Side-chain changes in a nanobody designed against a Campylobacter WGR domain protein

The target was a WGR domain-containing protein from Campylobacter, possibly a single domain of the full protein. Its site combined a strand surface, including F3, I5, H7, I15 and Y17 in the sequence below, with the loop from V39 to F44 and the C-terminal tail.

Target sequence: MSFIILHKTMQNHHIRYYSLELSATLFGEFIVKRTYGNVRFKSFTGQKINSFTNYKEAKQFFETMKNKKIRRGYNLPNHNI

Starting nanobody: QVQLVESGGGLVQAGGSLRLSCAASGSIARLNIMGWYRQAPGKQRELVAAILNDVAAYYADSVKGRFTISRDNAKNTVYLQMNSLKPGDTAVYYCNLDEYTFSGRSDYWGQGTQVTVSS

Computed backbone of the complex, before any changes:
Amino acid sequence: MSFIILHKTMQNHHIRYYSLELSATLFGEFIVKRTYGNVRFKSFTGQKINSFTNYKEAKQFFETMKNKKIRRGYNLPNHNI
Amino acid sequence: QVQLVESGGGLVQAGGSLRLSCAASGSIARLNIMGWYRQAPGKQRELVAAILNDVAAYYADSVKGRFTISRDNAKNTVYLQMNSLKPGDTAVYYCNLDEYTFSGRSDYWGQGTQVTVSS
Repeated sequence: MSFIILHKTMQNHHIRYYSLELSATLFGEFIVKRTYGNVRFKSFTGQKINSFTNYKEAKQFFETMKNKKIRRGYNLPNHNI
Repeated sequence: QVQLVESGGGLVQAGGSLRLSCAASGSIARLNIMGWYRQAPGKQRELVAAILNDVAAYYADSVKGRFTISRDNAKNTVYLQMNSLKPGDTAVYYCNLDEYTFSGRSDYWGQGTQVTVSS
């Protein structure tokens, strides 16, 4: 399935993260879980879970949410090296 | 289950340097934050530096420009390079791993390593 972590350095130099995970359940459903927070705190700020009966729809949602965050200044994992 | 093994503490003169290491054993979730906290006698434990997986680092204002956190992905080891040490940096330094799985969150701590900075 798919997994990615996005991050953004804020104006106050705090770092926020936003992860997306696409997985399947034992019942054949597809779940997109988004976990987000601030690196300086012990635990995430929140999580959102969306369920789909169709992999293509789940993957499209995953990519749409990822691209929205990138447009808002979040960065992909470090792949400069 | 993750086990954290710290090393690198000790006694150093003001202005000196130390490098702390923390090796994590076992399987670690892909979304994780490793970091260093410190606690001086009579004070609350405070965050010193944290690194999101291997991509982004945060520093407390009191250590910016002097301390650098880094991670060796091949060894699953996080480091804290401490330069220009001051007596106020004297504390027990704790390694922390905070990880998030689909089903929950797990939080691991090392036993601590003493750093003493003499004037």

The nanobody, 119 residues long, is numbered sequentially rather than by an antibody scheme. All structures and binding outcomes were computed, and none was measured. Each variant was made from the working design, the best so far, and compared with it.

The first variant combined Y100→W and R105→G in CDR3, and predicted binding was much weaker. Y100 had rested against target S43 and F44 and hydrogen-bonded to the S43 backbone, while R105 had touched S43 near the like-charged target K42. The variant could not be placed reliably, so the larger ring and the lost arginine could not be judged separately. Neither change was kept.

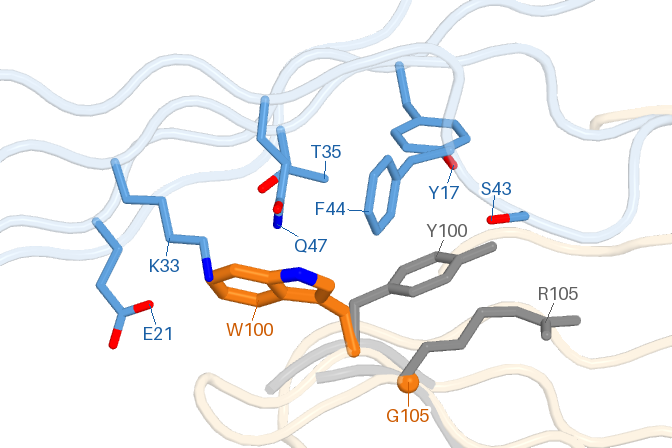
Y100→W and R105→G laid onto the earlier pose near target K33, S43 and F44, with old side chains gray, new ones orange and target residues blue. The close-ups each come from a single predicted structure, whose polar contacts are dashed; a bond that most other predictions lack is treated as absent in the text.

N53→R in CDR2 was predicted to destabilize the complex severely. The asparagine had only grazed target I5, and with arginine no dependable binding arrangement emerged. A long, charged side chain may have been hard to accommodate beside this nonpolar residue.

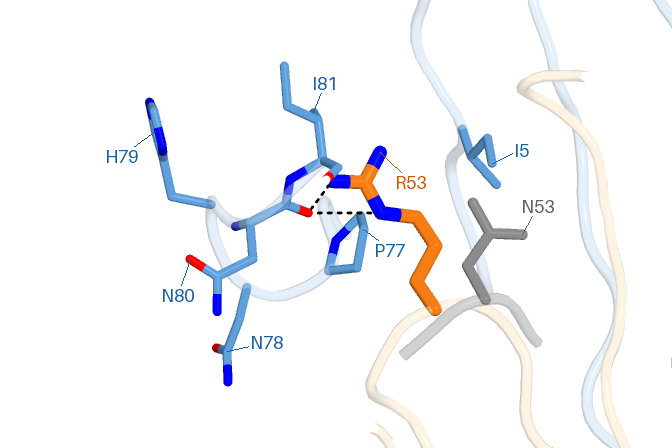
N53→R near target I5, H79 and I81.

With V55→I, also in CDR2, predicted binding was stronger. Isoleucine kept the valine's contacts with target H7 and P77 and also reached I5, suggesting that its extra carbon filled available space. Elsewhere, binder Y58 and K64 met target H13, and binder Y100 gained a hydrogen bond to target Y17. This variant became the working design.

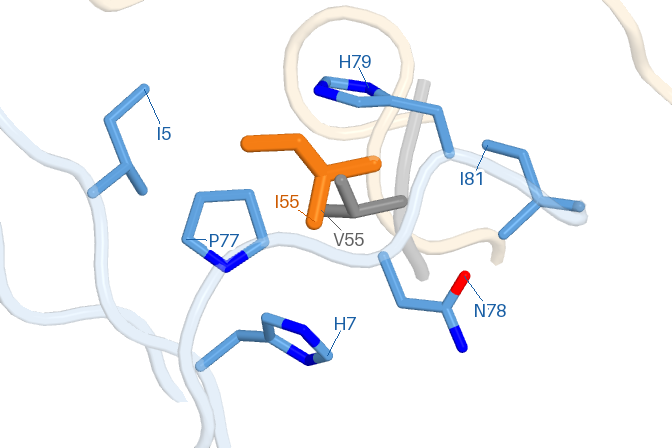
V55→I among target I5, H7 and P77.

I33→W in CDR1 made predicted binding much weaker. The isoleucine had sat against target Y17 and V39, whereas the tryptophan variant had no well-defined position on the target. The indole was probably too bulky for that space.

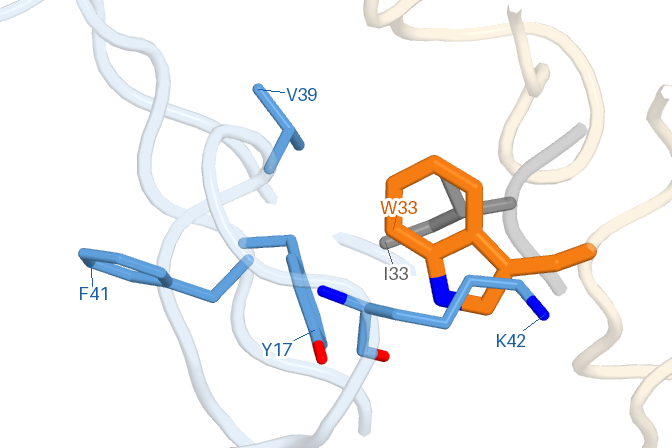
I33→W beside target Y17 and V39.

Y100→F in CDR3 left predicted binding essentially unchanged. In the working design, the tyrosine hydrogen-bonded to target Y17 and the F44 backbone. Phenylalanine lost those bonds but still lay against Y17, S43 and F44, implying that the ring mattered more than the hydroxyl. Tyrosine was retained.

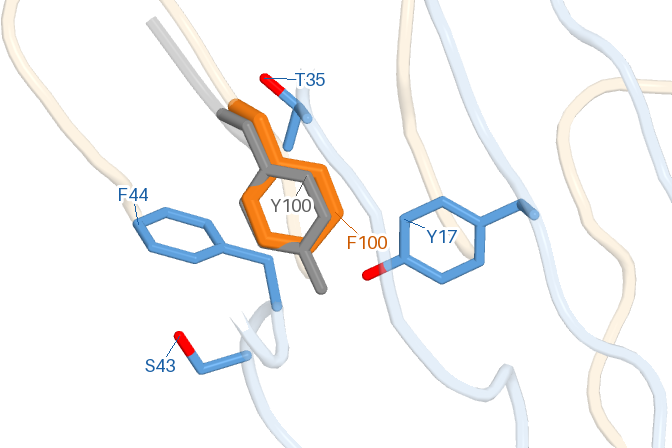
Y100→F with target Y17, S43 and F44.

I33→F was predicted to destabilize the complex greatly. The isoleucine's contacts with target Y17 and V39 gave way to an uncertain placement, as they had with tryptophan. Together, the two results suggested that this CDR1 position suited a compact aliphatic side chain better than an aromatic ring.

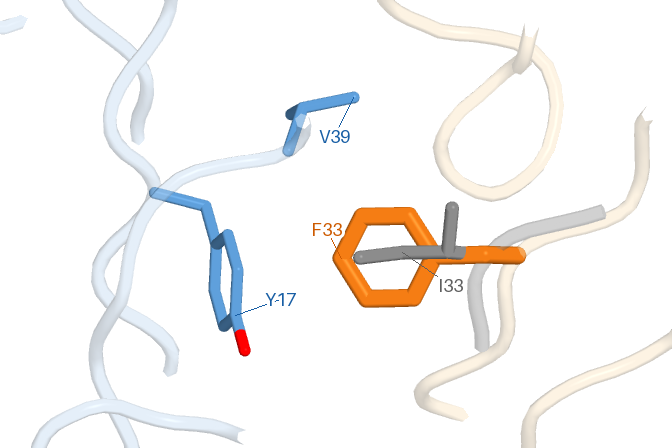
I33→F next to target Y17 and V39.

The CDR3 pair D98→E and T101→G was predicted to stabilize the complex. Glutamate preserved the salt bridge to target K42 and the hydrogen bond to the S43 backbone, and its longer chain also lay along K42. Residue 101 went from a backbone hydrogen bond with target K33 to a faint contact, and binder K64 left target H13. A better fit of the acid or a more flexible loop could each have contributed. Both changes were carried forward.

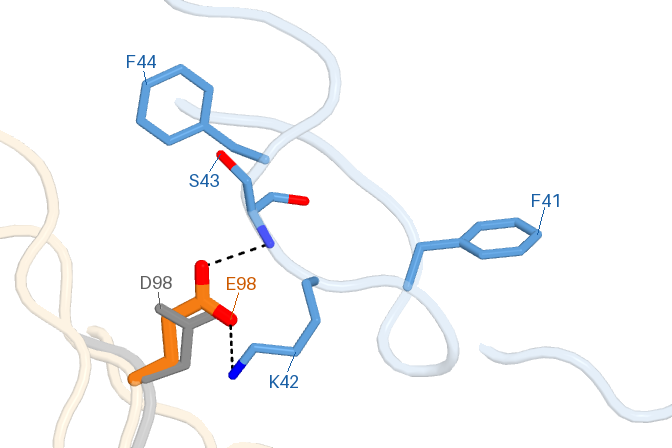
D98→E at target K42 and S43.

When E98→V was combined with G101→T, predicted binding was far weaker. Valine still touched target K42 but could form neither the salt bridge nor the bond to the S43 backbone, and the restored threonine only brushed target K33 and Q47. Binder N96 also lost its hydrogen bond to K42, and new contacts there from binder Y100, R105 and W109 did not compensate. Because earlier working designs had carried T101, removal of the acid was the likelier main cause.

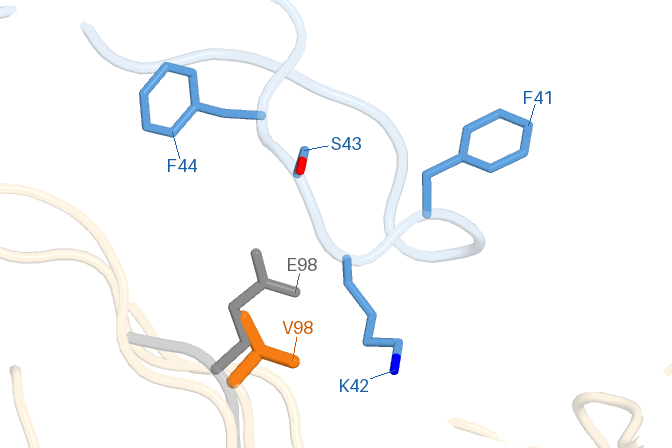
E98→V alongside target K42 and S43.

A56→L in CDR2 gave much weaker predicted binding. The alanine's methyl group had rested on target I15, and the leucine variant yielded no trustworthy model of the complex. Leucine could suit I15 chemically, so lack of room was the more plausible explanation.

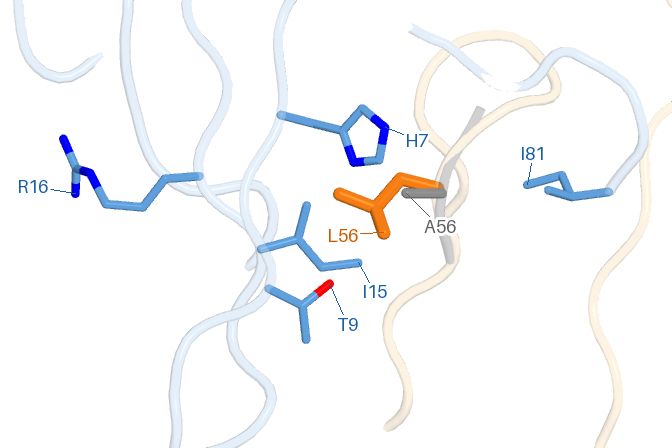
A56→L laid onto the earlier pose near target H7 and I15.

N53→V was predicted to stabilize the complex. The asparagine had by then been lying against target I5. Valine instead met I81, the target's last residue, and binder I55 gained a contact with I81 as well. A small nonpolar side chain apparently helped gather the tail against CDR2, a role for which the arginine tried earlier was poorly suited. The change entered the working design.

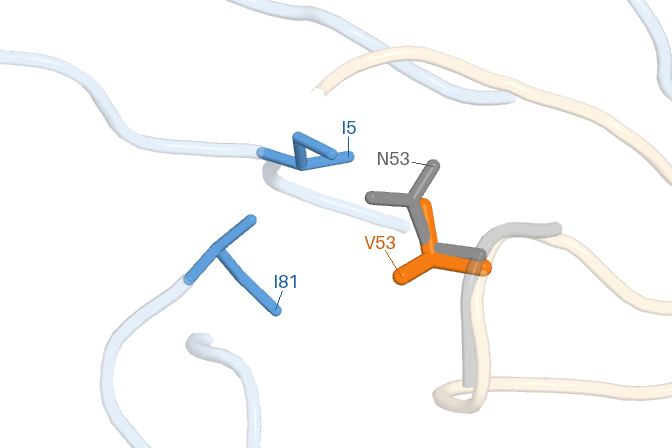
N53→V with target I5 and I81.

For R30→G in CDR1 together with N96→E in CDR3, predicted binding was much weaker. R30 had covered target F3 and formed a salt bridge with E21, whereas glycine only skimmed F3 and I5. E96 lost the asparagine's hydrogen bond to target K42, and binder E98 lost its salt bridge to that lysine, although binder R105 gained a hydrogen bond to target S43. An extra acid may have crowded the others around K42, but its effect could not be separated from the loss of R30.

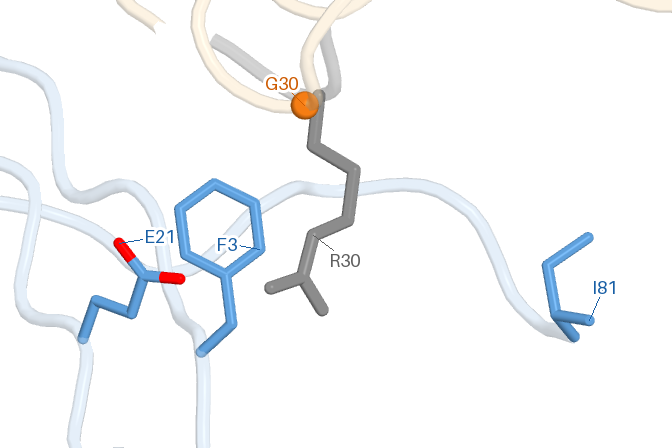
R30→G near target F3 and E21.

Y58→F in CDR2 made no appreciable difference to predicted binding. Phenylalanine kept the contacts with target H14 and R40 and added H13, so the hydroxyl appeared dispensable. The working design kept tyrosine.

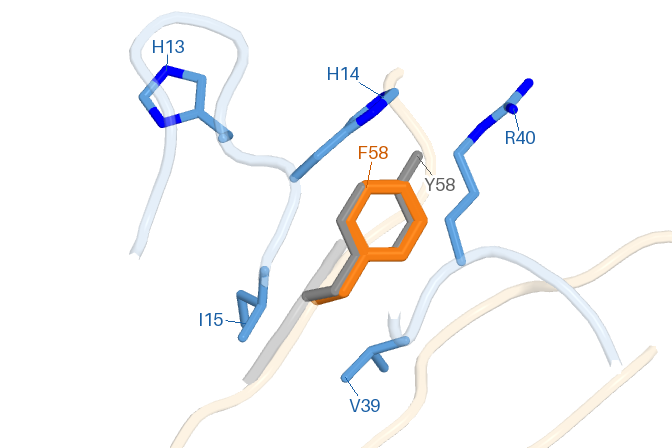
Y58→F beside target H13, H14 and R40.

With Y100→R, predicted binding was weaker. Arginine touched only target F44, giving up the tyrosine's hydrogen bonds and its contacts with Y17 and S43. Binder R105 moved away from the like-charged target K42, which did not offset the loss. Since phenylalanine had been tolerated, the missing ring probably mattered more than the missing bonds.

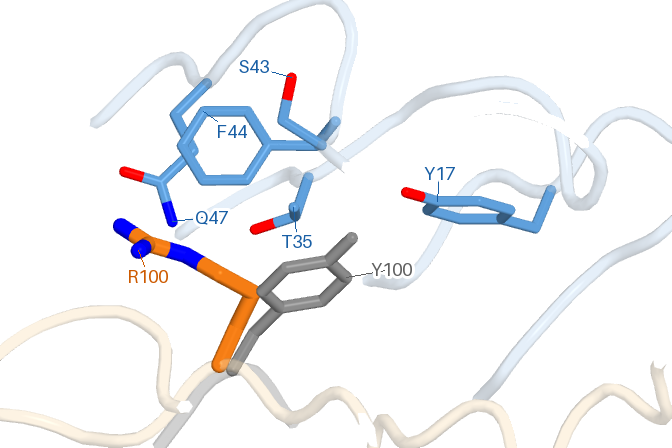
Y100→R near target Y17, S43 and F44.

A50→I in CDR2 with D107→W in CDR3 was predicted to destabilize the complex substantially. Isoleucine made fuller contact with target V39 than alanine had, while tryptophan lay on target K42 in place of a salt bridge. Binder N96 and E98 lost their hydrogen bonds to K42 and the S43 backbone, and binder Y100 shifted from target S43 toward T35 and T45. The added nonpolar contact seemed a poor trade for this polar network, though either change might have disturbed it. Both were dropped.

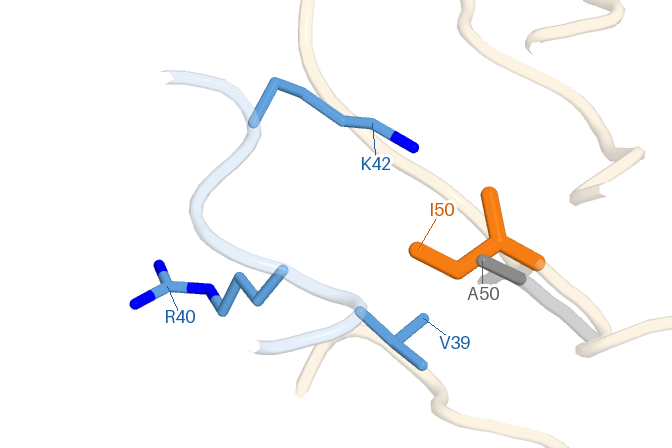
A50→I near target V39, R40 and K42.

L52→M in CDR2 led to far weaker predicted binding. Leucine had leaned on target Y17, and the methionine variant had no clear binding orientation. The contacts did not explain so large an effect from a similar residue, although leucine's branched shape may have mattered.

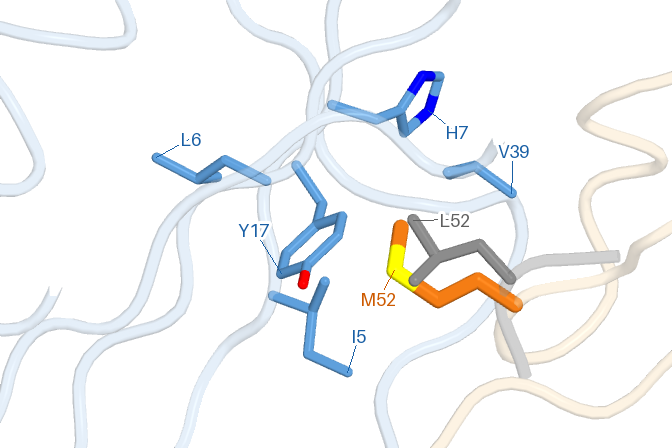
L52→M among target I5, Y17 and V39.

I55→Q was predicted to destabilize the complex sharply. Isoleucine had nestled among target I5, H7, P77 and I81, linking the strand surface to the tail, and with glutamine the placement became uncertain. A polar amide probably fitted poorly in this largely nonpolar pocket, which had accepted both valine and isoleucine.

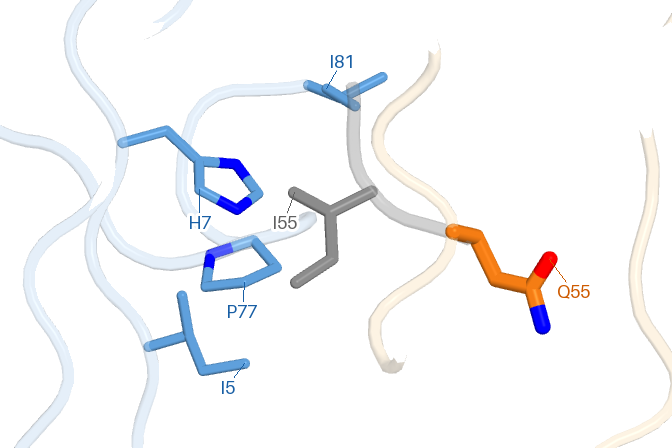
I55→Q among target I5, H7, P77 and I81.

After Y58→S, predicted binding was about the same. Serine gave up target H14 but stayed against R40, and the backbone of binder Y59 gained a hydrogen bond to R40. The ring thus appeared unnecessary, or was compensated by the new bond. The change was not adopted.

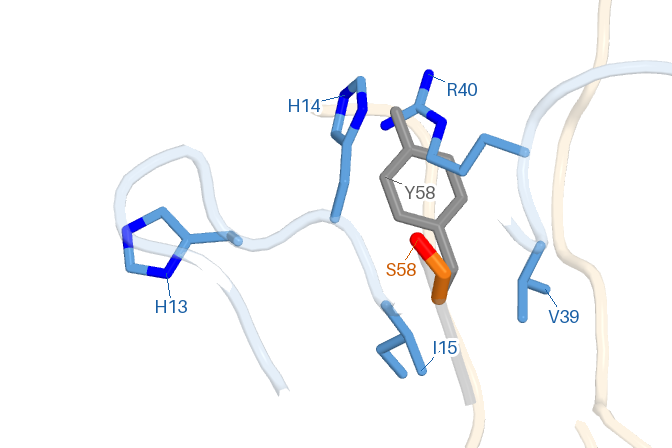
Y58→S near target H14 and R40.

The best design carried N53→V, V55→I, D98→E and T101→G. Its predicted binding was much stronger than that of the starting nanobody, and its interface was modelled with confidence.

Final nanobody: QVQLVESGGGLVQAGGSLRLSCAASGSIARLNIMGWYRQAPGKQRELVAAILVDIAAYYADSVKGRFTISRDNAKNTVYLQMNSLKPGDTAVYYCNLEEYGFSGRSDYWGQGTQVTVSS

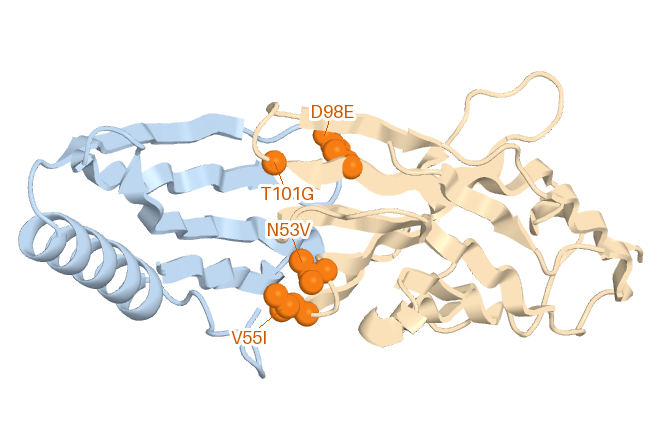
The whole final complex, with the target pale blue, the binder pale orange and side chains that differ from the start as orange spheres.

Overall, the predictions favored a binder with closely fitted nonpolar side chains on the target's strands and tail: V53 and I55 toward target I81 and the I5, H7 and P77 pocket, A56 on target I15, and I33 and L52 on target Y17. They disfavored aromatic rings at 33, methionine at 52, arginine at 53, glutamine at 55 and leucine at 56. At the target loop, they favored tyrosine or phenylalanine over arginine at binder position 100, and a polar group of binder N96, E98 and D107 around target K42. That group and the salt bridge from binder R30 to target E21 appeared worth preserving, although the evidence came only from paired changes. Binder position 58 was permissive, accepting tyrosine, phenylalanine or serine with little predicted difference.